# Redesigning a minibinder against an actinomycete universal stress protein

The starting design is a 64-residue minibinder set against a universal stress protein from Actinomycetes. Structures and outcomes alike are computed rather than measured, so effects on binding are at best informed guesses.

Target: MTIVGVDTGSRSLREADHLIHDLVDRLRLPVVACTHLIRGARPHVAVSLEFDGPWSELVDFTAGVAVGADRSGPPDLSAAAVEALAQHRVSGRAVVFPGSGGLTGGVRVGDVLARSPITRFQVIGGPDQPGPDDVLDTRDHLRPEWQAGELVLAVTPAGPGRYAPFEVPNPTPCCADHD

Starting design: MTFEEAKRIGTKALAKEGYSLADDEYRYLVKLFEEEYPAVSDPEEKADLFENLVLEWSAYKRSQ

The predicted pose of the binder on its target:
């Protein structure tokens, strides 16, 4: 099992998600991947990836990389990569996780819990908790967060017995609408 | 962006729509905003982006 931290200096979640998908596509393995907000003078987003296979040279020398005790790249980027590596499955925003590809359309809450590492829902904008027969309208874009080692999805009520993720409304890359 | 600033911006933007959001919704929108736009530092640009986020969120919720 390999866990790697990578920091290319992504300035947005969209850029970091793109990096994750590019790396996942090249790895051609099942991956667990997260984004991590790096604070400081230049706030940005680093990523972590977990897979069962060797790490290859999928990024160039301008990226910070941390795998095991090995580090490479510019010092500030490699330090952020170490932080991303250390936070993998501890904190951060999960982009790819077990079962994520099957969580599309409307899905029973019980099935989300049965088919993925998500263990808890944080409900925002309402007093109730989802029951197992309630429906999550995934909008084909789930980004749960690791919170103290637990994977939590923020949701909001979306009608009787229905919930939707509390996510930015247009989470997919919006190439048709950009500038 | 502070919670109070977010509420001020959001309340003004949603007044025309006759819609309002709860305090926990604004707190979470601020969290999402800061995660989505970590590199934006200009206060006027932040306010405009957050207003757009609130309007899009309102439209999304009402389409449910």
């Amino acid at each position: 099992m390999t866990i790697v931290g990578v920091d290319t200096g992504s300035r947005s979640l969209r850029e970091a998600d793109h990096l994750i998908h590019d790396l996942v596509d090249r790895l051609r393995l099942p991956v667990v991947a997260c984004t991590h907000l790096i604070r400081g003078a230049r706030p940005h987003v680093a990523v972590s990836l977990e897979f069962d296979g060797p790490w290859s040279e999928l990024v160039d020398f301008t990226a910070g990389v941390a795998v095991g005790a090995d580090r490479s790249g510019p010092p500030d980027l490699s330090a952020a990569a170490v932080e991303a590596l250390a936070q993998h499955r501890v904190s951060g925003r999960a982009v790819v996780f077990p079962g994520s590809g099957g969580l599309t359309g409307g899905v029973r809450v019980g099935d989300v819990l049965a088919r993925s590492p998500i263990t808890r829902f944080q409900v925002i904008g309402g007093p109730d908790q989802p029951g197992p027969d309630d429906v999550l309208d995934t909008r084909d874009h789930l980004r749960p967060e690791w919170q103290a080692g637990e994977l939590v999805l923020a949701v909001t009520p979306a009608g009787p017995g229905r919930y939707a993720p509390f996510e930015v409304p247009n989470p997919t890359p919006c190439c048709a609408d950009h500038d | 962006m502070t919670f109070e600033e977010a509420k001020r911006i959001g309340t003004k933007a949603l007044a025309k729509e006759g819609y309002s959001l709860a305090d926990d919704e604004y707190r979470y929108l601020v969290k999402l905003f800061e995660e989505e736009y970590p590199a934006v530092s200009d206060p006027e640009e932040k306010a405009d982006l957050f207003e757009n986020l609130v309007l899009e969120w309102s439209a999304y919720k009402r389409s449910q």

The binder's second helix lays Glu25, Tyr28 and Leu32 around target Phe166, while binder Lys31 pairs with target Glu145. In the following loop, binder Pro38 and Ala39 meet target Arg11. From the third helix, binder Trp57 and Tyr60 reach target Phe166 and Arg139, respectively. Each mutant edits the best design so far and is compared with it.

## Mutant 1

Is E36K+A39L positive, negative or null for affinity?

Prediction: Strongly negative, most likely. Binder Glu36 rests against target Leu13, whereas lysine only grazes it and may be repelled by target Arg11. Binder Leu39 keeps alanine's contact with that arginine, but binder Leu32 loses target Phe166. The edits are set aside.

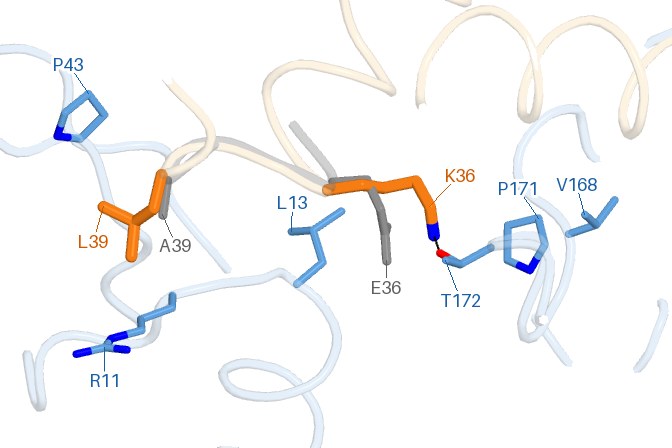
E36K+A39L near target Arg11 and Leu13, with old side chains gray, new ones orange and target residues blue. Each close-up shows one of several predicted models, with close polar atoms joined by dashes; a bond that most other predictions lack is treated as absent in the text.

## Mutant 2

How does E25R+E35G compare with the best design so far?

Prediction: It probably falls far short. Binder Arg25 hydrogen-bonds to the backbone of target Gly125 but gives up target Ile124. Binder Gly35 nearly loses glutamate's contact with target Leu13, and glycine may also loosen the helix.

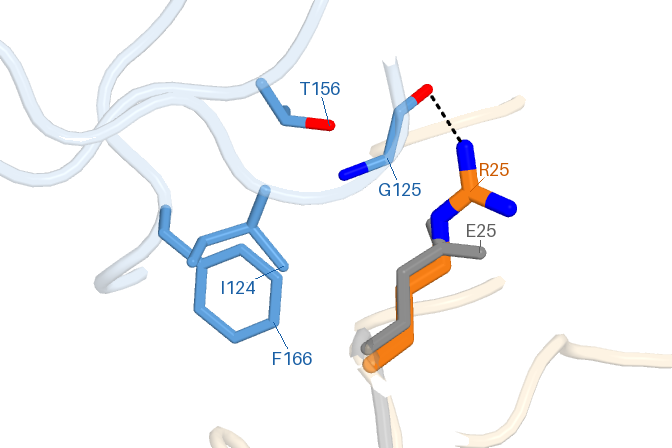
E25R beside target Ile124, Gly125 and Phe166.

## Mutant 3

Is E25R+E35L+E36P beneficial, detrimental or neutral?

Prediction: Highly detrimental. The mutant cannot be placed reliably, so its contacts are unknown. The edits replace the binder glutamates touching target Ile124, Phe166 and Leu13, and proline could distort the end of the second helix.

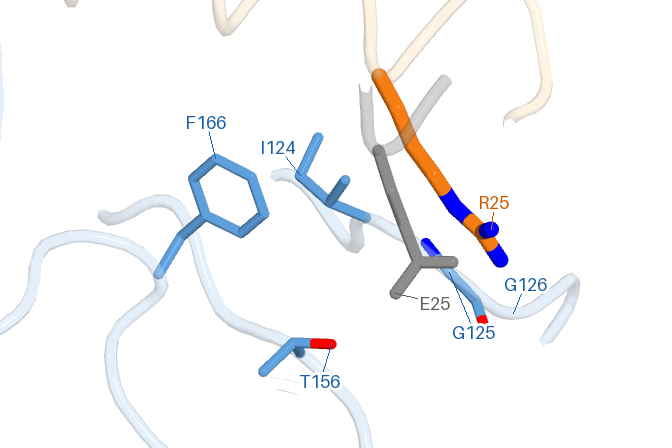
E25R with target Ile124, Gly125 and Phe166.

## Mutant 4

Does binding survive D24L+Y28L+E36F intact?

Prediction: No, it weakens greatly, and the docking becomes uncertain. Leucine cannot reproduce the side-chain hydrogen bonding of binder Asp24, which engages target Gly125. It also offers less surface than binder Tyr28, which spans target Ile124, Ala154 and Phe166. The part played by binder Phe36 is unknown.

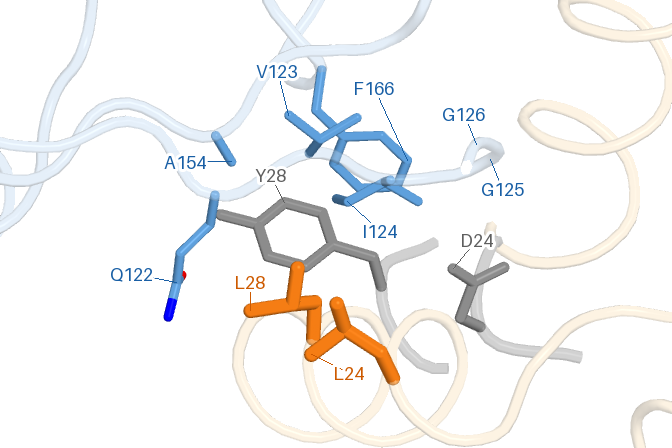
Y28L+D24L near target Ile124, Gly125, Ala154 and Phe166.

## Mutant 5

How would you rate D24Q+Y60F for affinity?

Prediction: Negative, most likely. Binder Gln24 still touches target Ile124 but lacks aspartate's hydrogen bond to target Gly125. Without its hydroxyl, the ring at binder position 60 trades target Arg139 for Thr156. Either loss could matter.

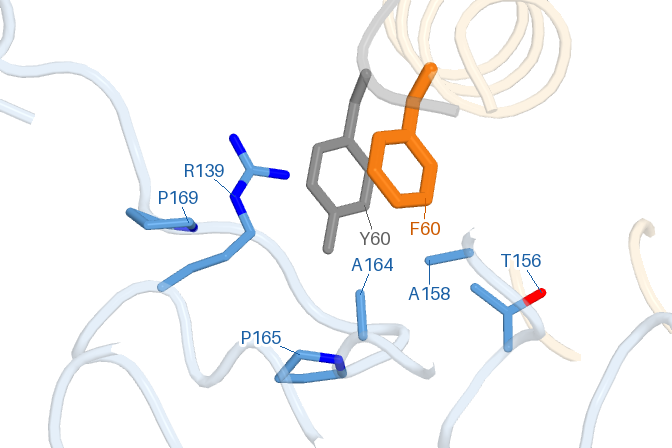
Y60F among target Arg139, Thr156 and Ala164.

## Mutant 6

How does E36Y+K61R measure up to the best design so far?

Prediction: It probably outperforms it. Binder Tyr36 keeps target Leu13 and extends to Glu167 and Pro171, a gap that a broad ring plausibly fills better than glutamate. Binder Arg61 hydrogen-bonds to target Thr156, which lysine only brushes, and binder Glu34 gains a salt bridge to target Arg39. Both edits are carried forward, with the credit undivided.

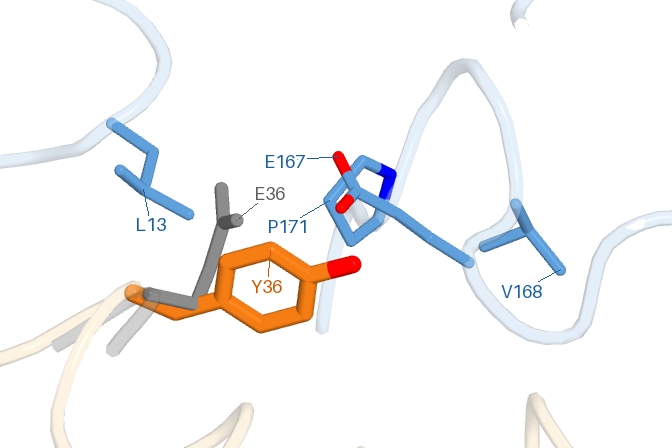
E36Y amid target Leu13, Glu167 and Pro171.

## Mutant 7

Which label fits L32N+A39Y: beneficial, detrimental or neutral?

Prediction: Very detrimental. Polar Asn32 on the binder only skims target Phe166 and Glu167, where leucine sits snugly. Binder Tyr39 still meets target Arg11, but neighboring Pro38 loses target Arg11 and His44, suggesting that the added bulk displaces the loop.

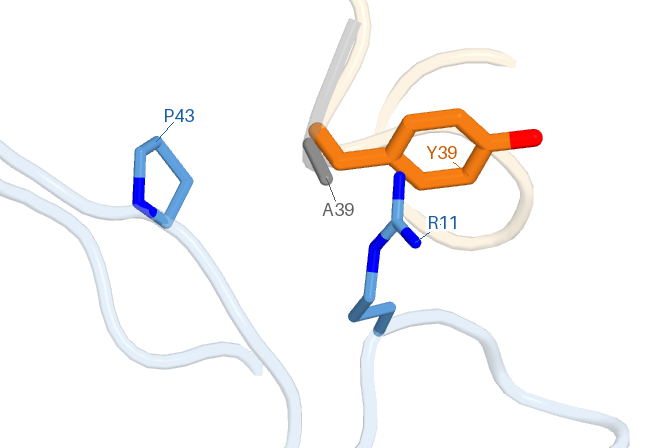
A39Y beside target Arg11 and Pro43.

## Mutant 8

Is binding preserved with D24F+L32K+Y36L?

Prediction: No, it drops sharply, and no dependable placement emerges. The binder gives up the aspartate bonded to target Gly125, the leucine against target Phe166 and the ring reaching target Pro171. Their separate costs are unresolved.

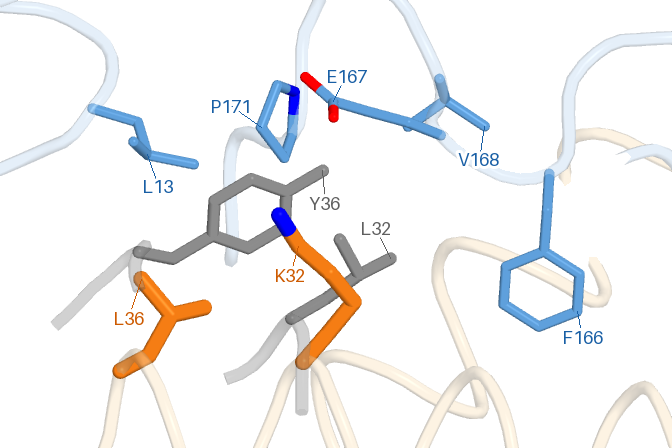
Y36L+L32K, overlaid on the earlier design's pose, near target Leu13, Phe166 and Pro171.

## Mutant 9

Is the effect of D24P+E25D on affinity positive, negative or null?

Prediction: Strongly negative, most likely, with the binder's position left in doubt. Proline's side chain cannot hydrogen-bond to target Gly125, and the shorter Asp25 on the binder may not reach target Ile124.

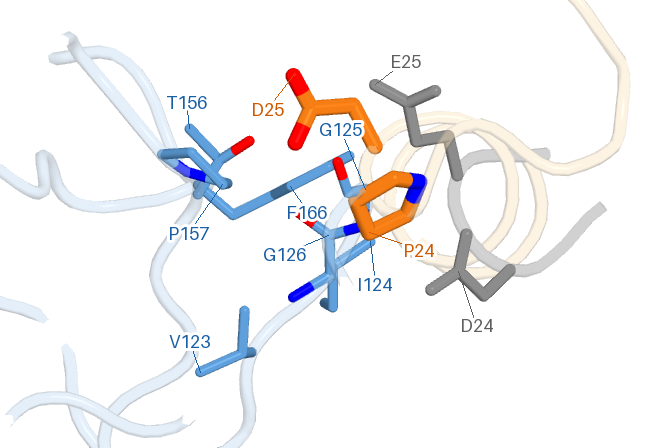
E25D+D24P, overlaid on the earlier design's pose, beside target Ile124 and Gly125.

## Mutant 10

Where does W57I+Q64R stand against the best design so far?

Prediction: It probably matches it. Binder Ile57 exchanges tryptophan's contacts with target Thr156 and Phe166 for Val168. The binder's terminal residue moves from target Ala158 to Arg139, bringing positive charges together, and binder Tyr60 loses a hydrogen bond to the backbone of target Pro165. Gains and losses may cancel, and neither edit is kept.

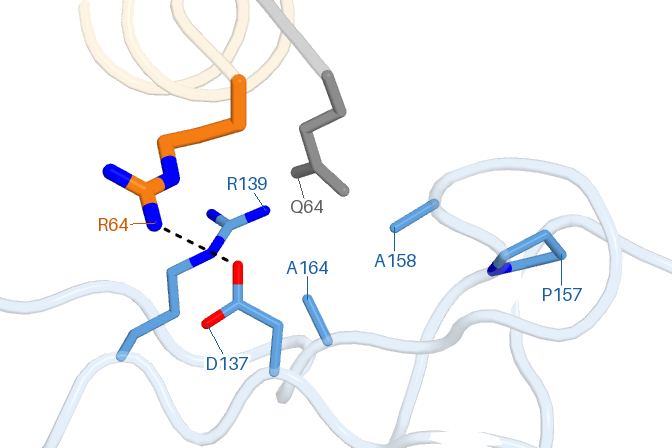
Q64R near target Arg139 and Ala158.

## Mutant 11

Would you call Y19F+W57L beneficial, detrimental or neutral?

Prediction: Beneficial. Binder Leu57 lets go of target Thr156 but holds Phe166 and adds Val168, a greasy pair suited to leucine. Its smaller size may let the binder settle closer: Tyr37, Tyr60 and Ser63 gain target Thr172, Pro169 and Arg139, respectively, although binder Asp24 leaves target Ile124. Binder position 19 has no lasting target contact with either ring. Both edits are kept.

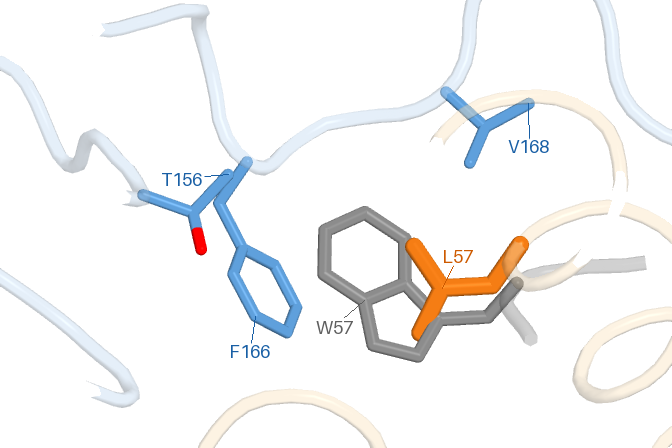
W57L beside target Thr156, Phe166 and Val168.

## Mutant 12

Does binding come through L32K+S58L intact?

Prediction: Yes, about unchanged. Binder Lys32 leaves target Phe166 but forms salt bridges with target Glu145 and Glu167, which may compensate despite the positive target Arg93 nearby. Binder position 58 stays clear of the target. Neither edit is adopted here.

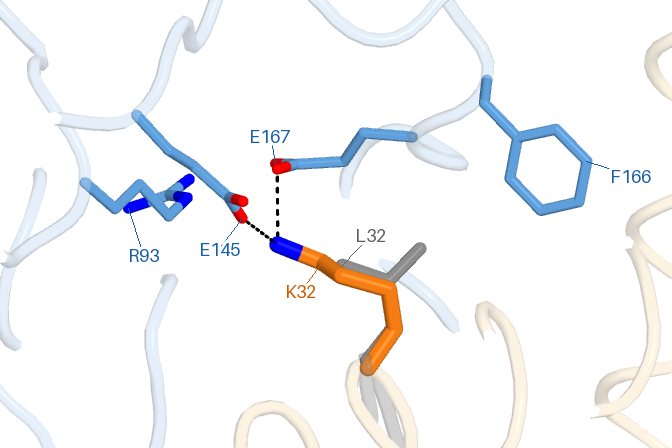
L32K among target Arg93, Glu145, Phe166 and Glu167.

## Mutant 13

How does L32K+L53K rate for affinity?

Prediction: Negative, most likely. Binder Lys32 again leaves target Phe166, now pairing only with Glu145, which binder Lys31 loses. Binder position 53 shifts from grazing target Pro171 to grazing Asn170, and binder Tyr36 loses target Pro171 and its hydrogen bond to Val168. Since L32K is tolerated alongside S58L, suspicion falls on L53K, without proof.

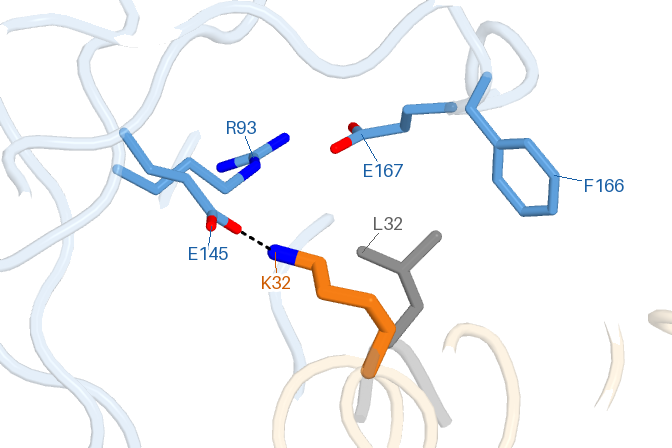
L32K near target Glu145, Phe166 and Glu167.

## Mutant 14

How does S20V+Y37F+S58L fare against the best design so far?

Prediction: It probably does better. Binder Phe37 gives up tyrosine's hydrogen bond to the backbone of target Thr172 but lies against both Thr172 and Pro171, and binder Leu49 gains target Pro173. A nonpolar ring plausibly suits this proline-rich stretch. Binder positions 20 and 58 make no steady contact, so any contribution is presumably indirect. All three edits are kept.

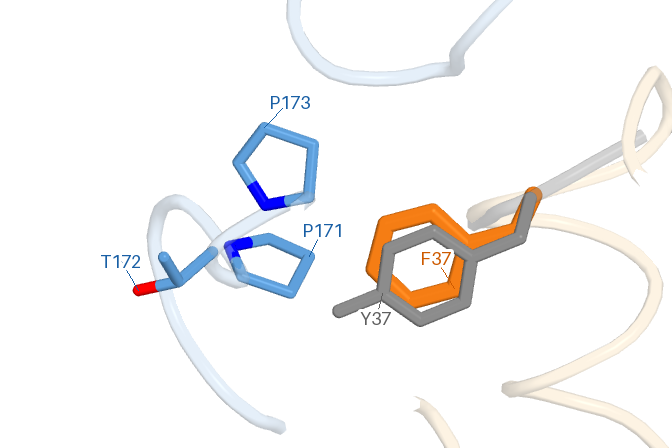
Y37F beside target Pro171, Thr172 and Pro173.

## Mutant 15

Is D24S+A39D+L53K best labelled beneficial, detrimental or neutral?

Prediction: Severely detrimental. Binder Ser24 preserves the hydrogen bond to target Gly125, and binder Asp39 adds a salt bridge to target Arg11. However, binder Lys53 abandons leucine's contact with target Val168, binder Glu35 loses its salt bridge to target Arg93, and binder Tyr36 loses target Pro171 and its backbone bond to Leu13. As in mutant 13, lysine at 53 may unsettle that tyrosine.

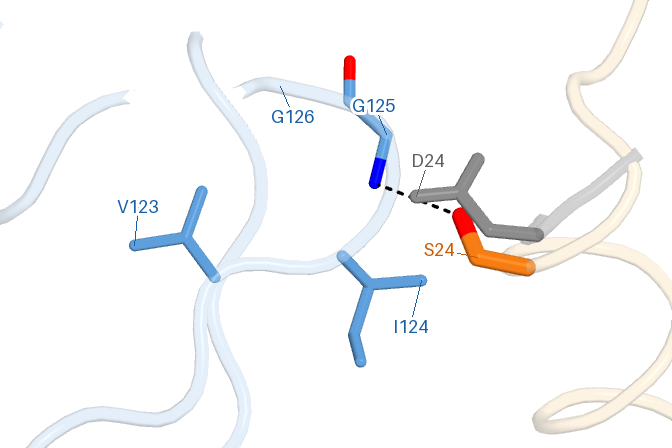
D24S beside target Ile124 and Gly125.

## What this target wants

The best design overall is mutant 14, carrying Y19F+S20V+E36Y+Y37F+W57L+S58L+K61R. It is predicted to bind far better than the start, with a confidently modelled interface.

Final design: MTFEEAKRIGTKALAKEGFVLADDEYRYLVKLFEEYFPAVSDPEEKADLFENLVLELLAYRRSQ

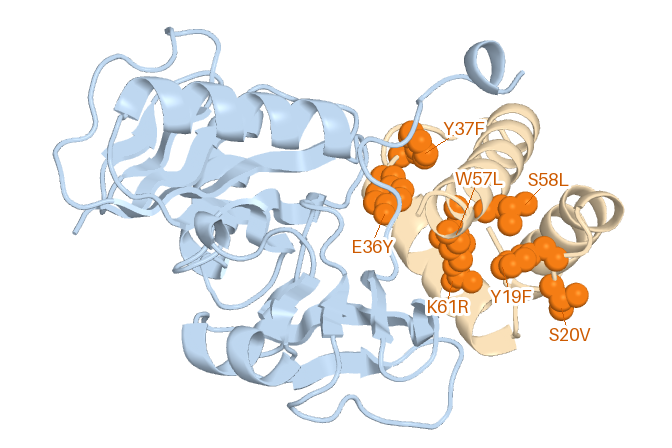
The final complex, with the target pale blue, the binder pale orange and side chains that differ from the start as orange spheres.

The predictions favor nonpolar cover for target Phe166 and Val168, supplied by binder Tyr28 and leucines at 32, 53 and 57. They also favor aromatic rings by target Pro171: binder Tyr36, which hydrogen-bonds to target Glu167 and the Val168 backbone, and binder Phe37. Binder Pro38 and a small Ala39 complete the fit around target Arg11.

Polar contacts border this core. Binder Asp24 bonds to target Gly125, with binder Glu25 lying alongside. Binder Lys31 and Glu35 pair with target Glu145 and Arg93, binder Glu56 bonds to target Thr172, and binder Tyr60 and Ser63 engage target Arg139.

On the binder, the predictions discourage replacing Asp24 or Glu25, enlarging Ala39, putting lysine at 53, and introducing proline or glycine into the second helix. Lysine at 32 can be tolerated but shows no gain. Because every mutant combines edits, these preferences remain inferences about individual positions.